# Side-chain substitutions in a minibinder against ribonuclease VapC

The target is ribonuclease VapC from Alphaproteobacteria.

Target sequence: MSDPLLLDTCAVIWIANDEAISKESREAIAAALTADDPVYVSPISAWEVGLLAARRRISLRMSPEKWFDRLLGAPGLRLAEMSPNVLIASSFLPGETPADPADRIILATARELDLRIVTRDRRLLAYADSGYCRALAC

Starting minibinder sequence: MAKEVKGFKDLYNAAEEANETGEPVEIIIVGEKVTILPADKPLSVIQILALRREYRNAEENKKQGKSLSEILNKVLQ

Structure prediction before any mutation:
């Protein structure tokens, strides 16, 4: 019924800020949580949040470390494994791929772990539409 | 007509029903009758996560004499 999900970095920030997401994405997350399927967050998102905060592109009410620890403390959120295999695969993605390294790692993570990406990034959605992974617009 | 909560899905469904109908939903959770009150919006992801946490804590909170009704409805506000 539900799929294990992978949140991209923007989805993580929007959800943590309690900002509105699409009805479809909210329902998919609820279905995963009620079925005891994990909702994954990639370690690369911690790097991106840290970078955004350091460059003042986002404001956090606490250190990025504490912010991310509180996020992962929520039951049902789980840190996806970022193995050497995932990292290497990010350089050999099939098809027309985004250039951004974090996007590539997110795609490789989703492919390796068979996760559906929750994102609003048009490049990730287009890649999924080409058939190389699954995605859900938030 | 109180609905027995046997798992988190039952609790989540009761909260969504209250919101969809605009009417309170009565449940039985860890043997305690609780009335789930409607809110004016569907549950946000943060509220779903918090509700899941309180579901996991419900038996312990009852043992400590805490009001499950207050705890659950505070999350749903």
């Amino acid at each position: 019924m539900s799929d294990p999900l992978l949140l991209d970095t923007c989805a993580v920030i929007w959800i943590a800020n309690d900002e509105a997401i699409s009805k479809e994405s909210r329902e998919a997350i609820a279905a995963a949580l009620t079925a005891d399927d994990p909702v994954y967050v990639s370690p690369i998102s911690a790097w991106e949040v840290g970078l955004l905060a350091a460059r003042r592109r986002i404001s956090l009410r606490m250190s990025p470390e504490k912010w991310f620890d509180r996020l992962l403390g929520a039951p049902g959120l789980r840190l996806a494994e970022m193995s050497p295999n995932v990292l290497i695969a990010s350089s050999f993605l099939p098809g027309e791929t985004p250039a951004d390294p974090a996007d590539r790692i997110i795609l490789a993570t989703a492919r390796e772990l068979d996760l559906r990406i929750v994102t609003r990034d048009r490049r990730l959605l287009a890649y999924a539409d080409s058939g190389y992974c699954r995605a859900l617009a938030c | 007509m109180a609905k027995e909560v046997k798992g988190f899905k039952d609790l989540y469904n009761a909260a969504e029903e209250a919101n969809e109908t605009g009417e309170p939903v009565e449940i039985i959770i860890v043997g305690e009758k609780v009335t789930i009150l409607p809110a004016d919006k569907p549950l946000s992801v943060i509220q779903i996560l918090a509700l899941r946490r309180e579901y996991r804590n419900a038996e312990e909170n009852k043992k400590q004499g805490k009001s499950l009704s207050e705890i659950l409805n505070k999350v749903l506000q």

All structures and binding outcomes described here are computational predictions, not measurements.

## Helix 1 and the middle of helix 2

The first mutant combines Y12Q and T21K in binder helix 1. Tyr12 rests against the target's Ala30 and Thr34, while Thr21 has no lasting target contact. The mutant is predicted to bind much more weakly than the starting design, which remains the baseline. No reliable bound arrangement emerges, possibly because glutamine cannot cover the target helix as an aromatic ring does.

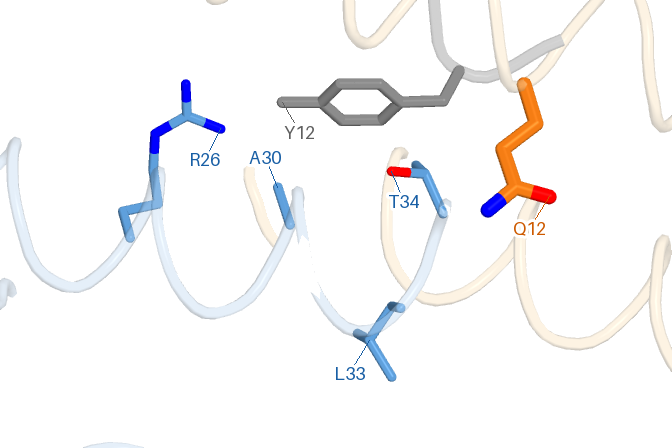
Y12Q laid onto the earlier design's pose, with the old side chain in gray, the new one in orange, and target Arg26, Ala30, Leu33 and Thr34 in blue. In every panel, a dashed line is a polar contact in that particular model; the text goes by what most predictions agree on, which may be fewer bonds.

In helix 2, I48M replaces an isoleucine touching target Ala30 and Leu33, and R53Q replaces an arginine lying against target Pro75. Together they are predicted to improve binding, and both enter the baseline. Met48 reaches target Arg26, Ile29 and Ala30, Gln53 stays on Pro75, and binder Phe8 and Lys9 gain contact with Ala30. Flexible methionine may follow the target helix better than branched isoleucine, although neither substitution can be credited alone.

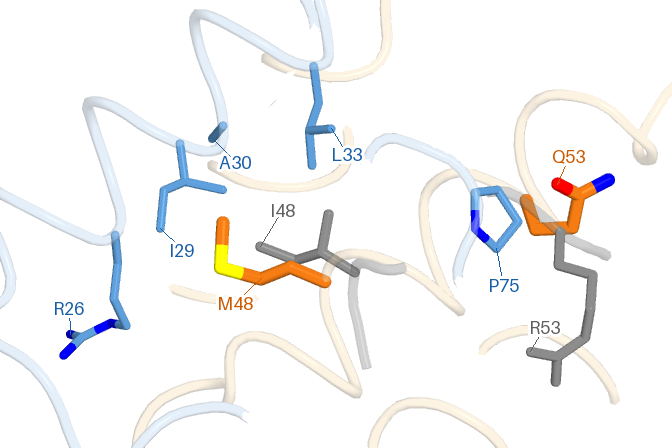
I48M and R53Q with target Arg26, Ile29, Ala30, Leu33 and Pro75.

The next mutant pairs Y12K with the loop substitution P42Q. Tyr12 now lies across target Arg26, Glu27 and Ala30, and Pro42 also meets Arg26. The pair comes out far behind in the prediction and is discarded. The binder cannot be placed with confidence. Lysine would trade a broad ring for a positive charge near Arg26, and losing proline could loosen the loop.

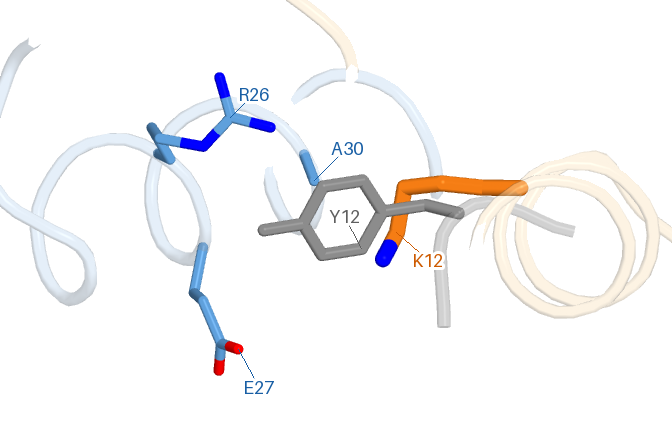
Y12K with target Arg26, Glu27 and Ala30.

Y12F removes only the hydroxyl from the ring that covers target Arg26, Glu27 and Ala30. Predicted binding is essentially unchanged, and the baseline keeps tyrosine. Phe12 touches the same residues, which suggests that the ring matters here and the hydroxyl contributes little.

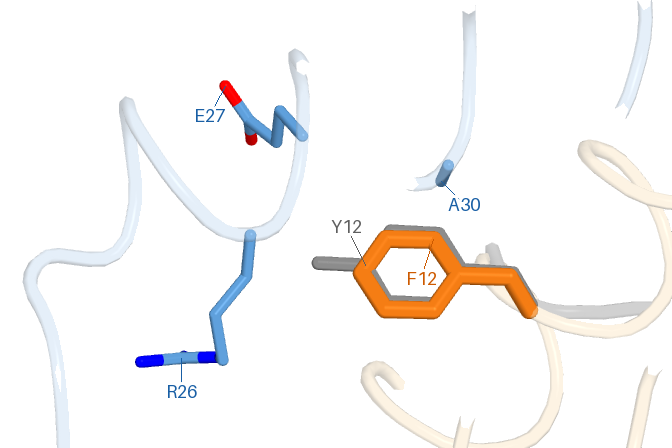
Y12F beside target Arg26, Glu27 and Ala30.

Q53F puts an aromatic ring in helix 2, where glutamine touches target Pro75. It is predicted to diminish binding, so Gln53 stays. Phe53 still meets the proline, but binder Phe8 and Lys9 lose contact with target Ala30, and the backbone hydrogen bond between Lys9 and target Thr34 disappears as other contacts form. Aromatic rings often stack well on proline, yet this position may be better served by a polar side chain.

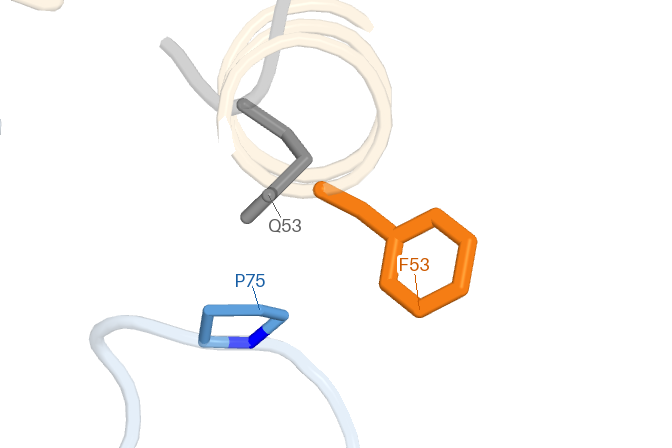
Q53F with target Pro75.

R52K alters the neighboring binder residue, an arginine that forms a salt bridge with target Asp36, leans on Leu33 and hydrogen-bonds to its backbone. This mutant is predicted to bind much more tightly and becomes the baseline. Lys52 preserves both polar interactions while its packing shifts from Leu33 to target Pro75, and the backbone of binder Leu43 regains a hydrogen bond to target Arg26 present in the starting design. The smaller charged group may let the binder seat more comfortably. The helix 1 contacts lost with Q53F also vanish here, so their loss is a poor explanation for that earlier result.

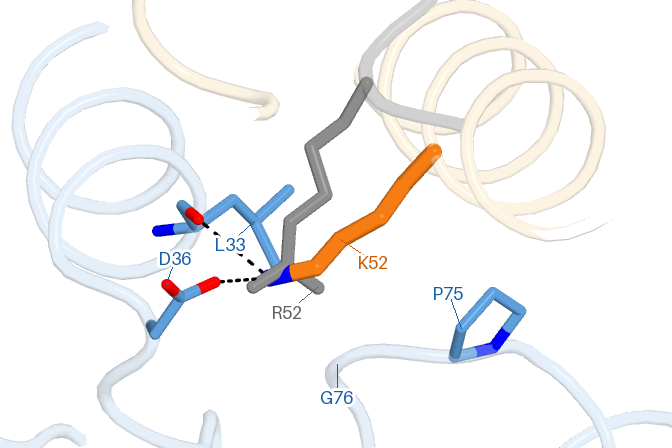
R52K with target Leu33, Asp36, Pro75 and Gly76.

## The start of helix 2

I46M and L49P are introduced together. Ile46 contacts target Ile15, Ala16 and Asp18, and Leu49 sits among target Leu33, Ala74 and Leu77. The combination is predicted to impair binding severely and is set aside. No dependable complex is modelled. Proline is the likelier cause, since it lacks the amide hydrogen that a helix uses and would also remove leucine's hydrophobic contacts, but the two effects are not separated.

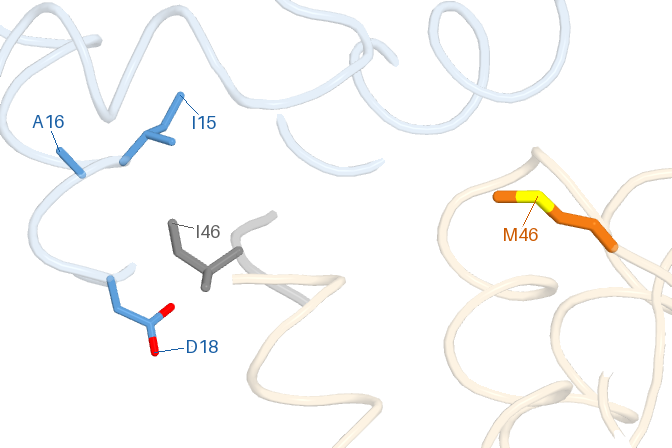
I46M laid onto the earlier design's pose, with target Ile15, Ala16 and Asp18.

Another mutant carries V45E and I46V. Val45 nestles against target Ile15 and Ile29, next to Ile46 on Ile15, Ala16 and Asp18. In the prediction it falls far behind the baseline, which stands. Its position on the target is uncertain. Burying a carboxylate against two isoleucines would probably be costly, and shortening residue 46 may add to the loss.

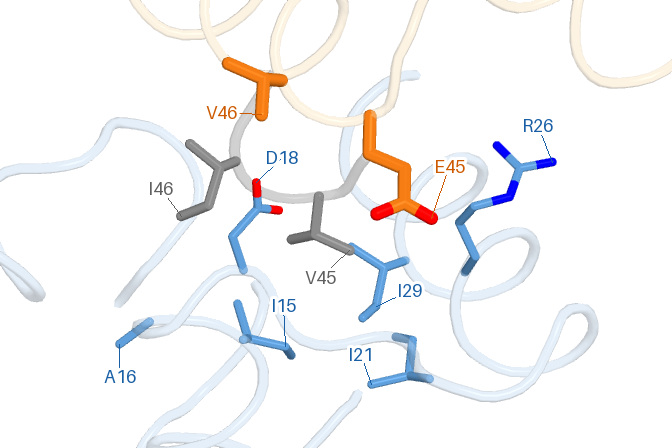
V45E and I46V laid onto the earlier design's pose, with target Ile15, Ala16, Asp18, Ile21, Arg26 and Ile29.

V45I enlarges the valine on target Ile15 and Ile29, while the accompanying K9G removes a helix 1 side chain that touches target Thr34. The mutant is predicted to bind far more weakly, and neither substitution is kept. Ile45 additionally reaches target Ile21 and Arg26, but Gly9 only grazes Thr34, and binder Phe8 and Tyr12 lose their contact with that threonine. Glycine may destabilize helix 1, or isoleucine may crowd its site.

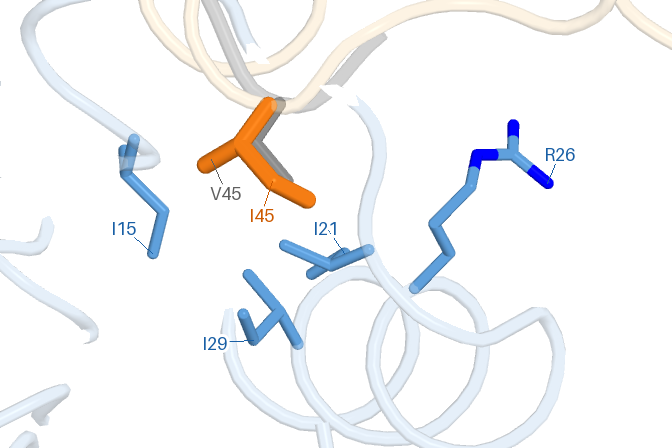
V45I with target Ile15, Ile21, Arg26 and Ile29.

M48H, made alone, replaces the methionine that now spans target Arg26, Ala30 and Leu33. It is predicted to diminish binding sharply, and Met48 is retained. The mutant has no well-defined bound position. A rigid, polar imidazole probably suits this largely nonpolar surface less well than either methionine or isoleucine.

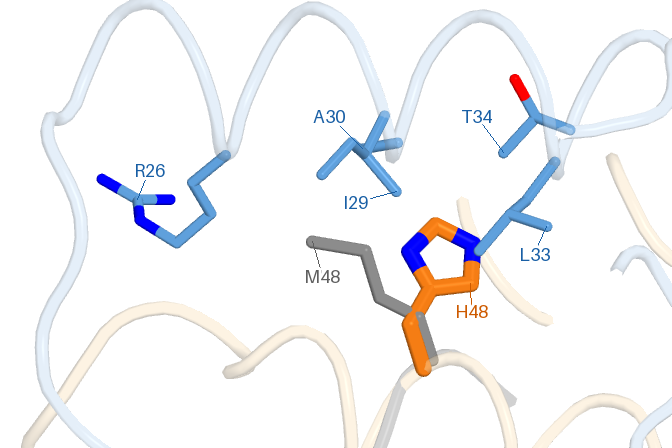
M48H with target Arg26, Ile29, Ala30, Leu33 and Thr34.

I46L moves the branch point of the side chain that contacts target Ile15, Ala16 and Asp18. The substitution is predicted to boost binding and joins the baseline. Leu46 keeps only the Asp18 contact, while binder Pro42 comes to rest on target Arg26. These contacts do not readily explain the gain, although leucine's greater helix propensity might contribute.

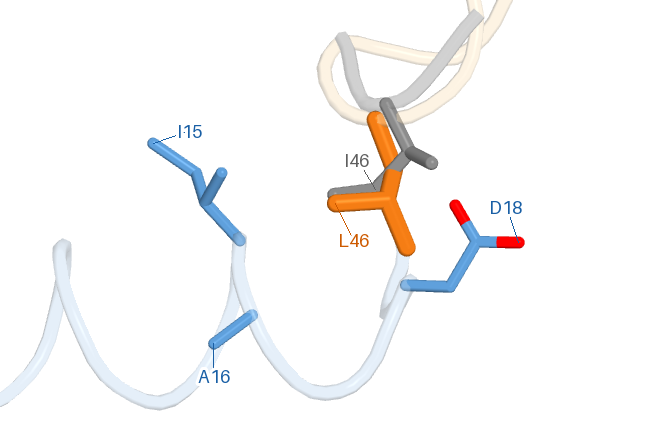
I46L with target Ile15, Ala16 and Asp18.

## The loop at target Arg26 and positions outside the interface

N73E and V75I both lie in binder helix 3, where neither original residue has a persistent target contact. The mutant comes out far behind in the prediction, leaving the baseline as it is. The new residues do not engage the target either, and the only change is that binder Lys52 gains packing against target Leu33. The contacts leave this loss unexplained; an effect on the binder's own fold is one possibility.

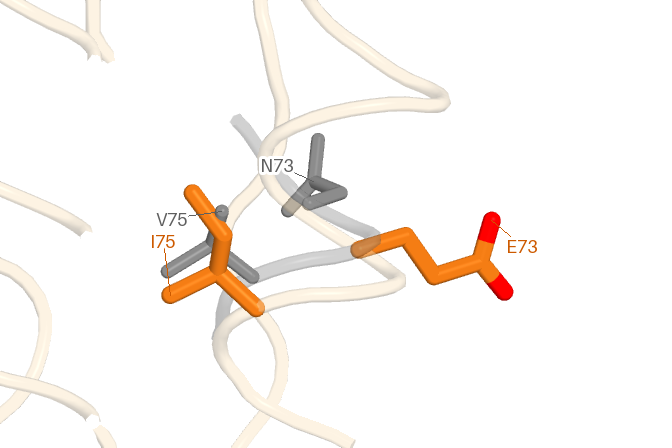
N73E and V75I, with no target residue close enough to be drawn.

L43M is next combined with E59P. Leu43, in the loop before helix 2, hydrogen-bonds through its backbone to target Arg26, whereas Glu59 in helix 2 makes no regular target contact. The pair is predicted to impair binding greatly and is dropped. Met43 scarcely reaches Arg26, and binder Pro42, Met48 and Lys52 lose their packing against target Arg26, Leu33 and Pro75, respectively. Such scattered losses would fit a proline-induced distortion of helix 2.

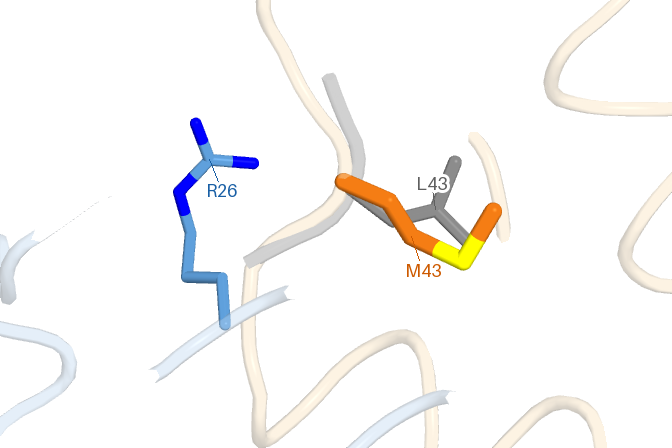
L43M in the double mutant, with target Arg26.

L43M is then made by itself, at the same loop residue whose backbone bonds to target Arg26. It comes out about level in the prediction, and Leu43 stays. Met43 maintains the hydrogen bond, as is reasonable for a main-chain interaction. The preceding loss therefore points to E59P, alone or in combination with the methionine.

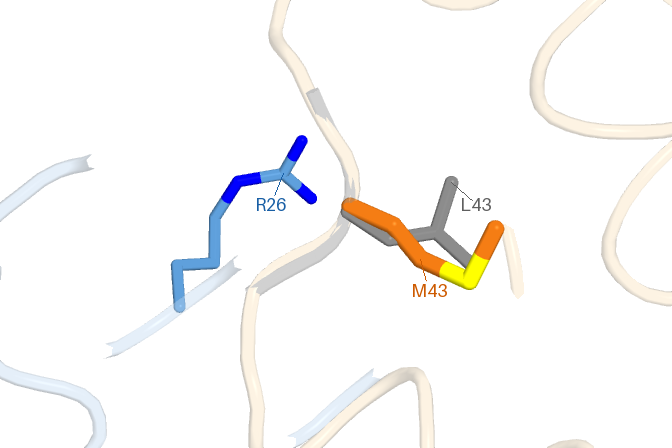
L43M as a single substitution, with target Arg26.

## The target's Pro75 loop and Ala30 helix

L49K places a charge where the binder's leucine meets target Leu33, Ala74 and Leu77. The mutant is predicted to bind much more weakly and is not carried forward. No convincing docked structure results. This hydrophobic patch probably offers lysine's ammonium group nothing to replace the water it must shed.

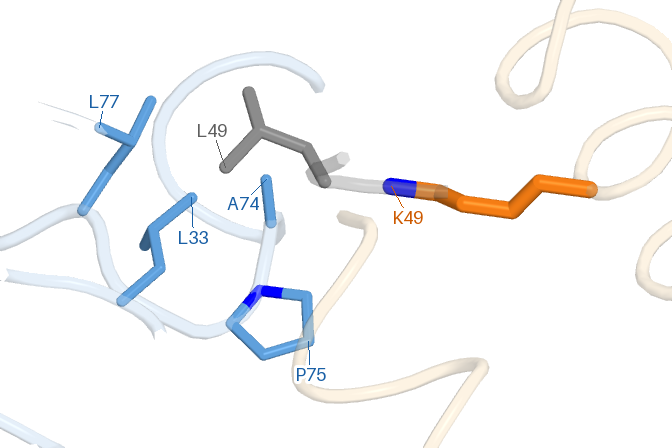
L49K laid onto the earlier design's pose, with target Leu33, Ala74, Pro75 and Leu77.

Q53L exchanges the glutamine on target Pro75 for an aliphatic residue of similar size. The prediction puts it far behind, so glutamine remains. The binder's placement is too uncertain to assign contacts. Taken with Q53F, the result suggests a preference for polarity at position 53, although the proline contact does not reveal why.

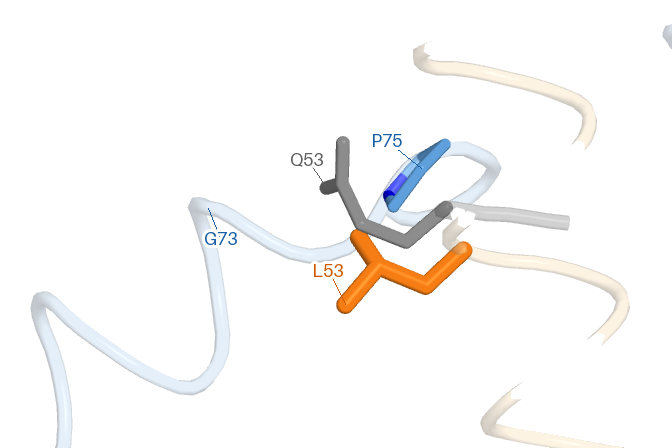
Q53L laid onto the earlier design's pose, with target Gly73 and Pro75.

Y12Q, this time alone, removes the helix 1 ring from target Ala30 and Thr34. It is predicted to diminish binding greatly, and Tyr12 is kept. As in the first mutant, no trustworthy complex forms, so in this baseline the loss does not require T21K. Because phenylalanine is tolerated and glutamine is not, the likely requirement is a broad nonpolar face.

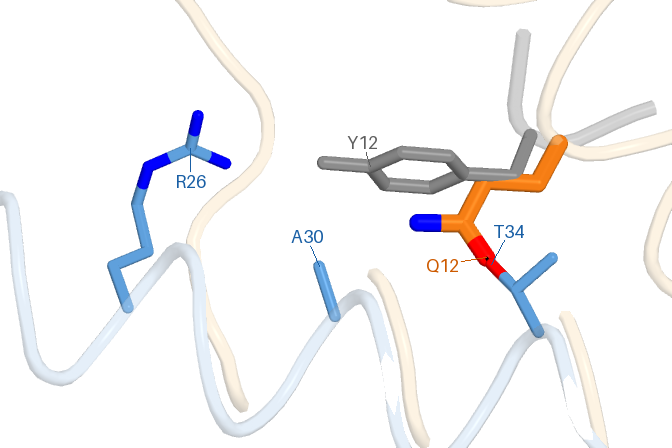
Y12Q with target Arg26, Ala30 and Thr34.

## The interface as a whole

The best design carries I46L, I48M, R52K and R53Q, all in helix 2. It is predicted to bind much more tightly than the starting design, and its interface is modelled with confidence.

Final sequence: MAKEVKGFKDLYNAAEEANETGEPVEIIIVGEKVTILPADKPLSVLQMLALKQEYRNAEENKKQGKSLSEILNKVLQ

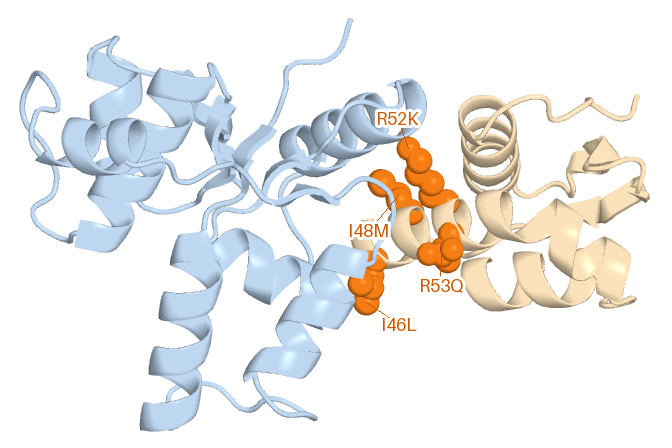
The whole final complex, with the target in pale blue, the binder in pale orange and the side chains that differ from the start as orange spheres.

The predictions favor a hydrophobic face on binder helix 2: Val45 against target Ile15 and Ile29, Met48 along Arg26, Ala30 and Leu33, and Leu49 among Leu33, Ala74 and Leu77. Leucine is preferred to isoleucine at binder position 46. At 52, lysine is strongly preferred to arginine, linking target Asp36 and the Leu33 backbone while touching Pro75. A polar residue appears to suit position 53, though Gln53 and Met48 show their advantage over the starting residues only as a pair.

On helix 1, the predictions favor tyrosine or phenylalanine at position 12 over target Ala30, with binder Phe8 and Lys9 alongside at target Thr34. The modelled interface also has polar links, from binder Glu16 and the Leu43 backbone to target Arg26 and from binder Ser44 to target Asp18, whose individual contributions are untested.

The predictions disfavor glutamine at binder position 12, histidine at 48, lysine at 49, and leucine or phenylalanine at 53. Paired substitutions argue more tentatively against lysine at 12, charge or added bulk at 45, glycine at 9 and proline within helix 2. Even changes in helix 3, away from the target, cannot be assumed to leave predicted binding intact.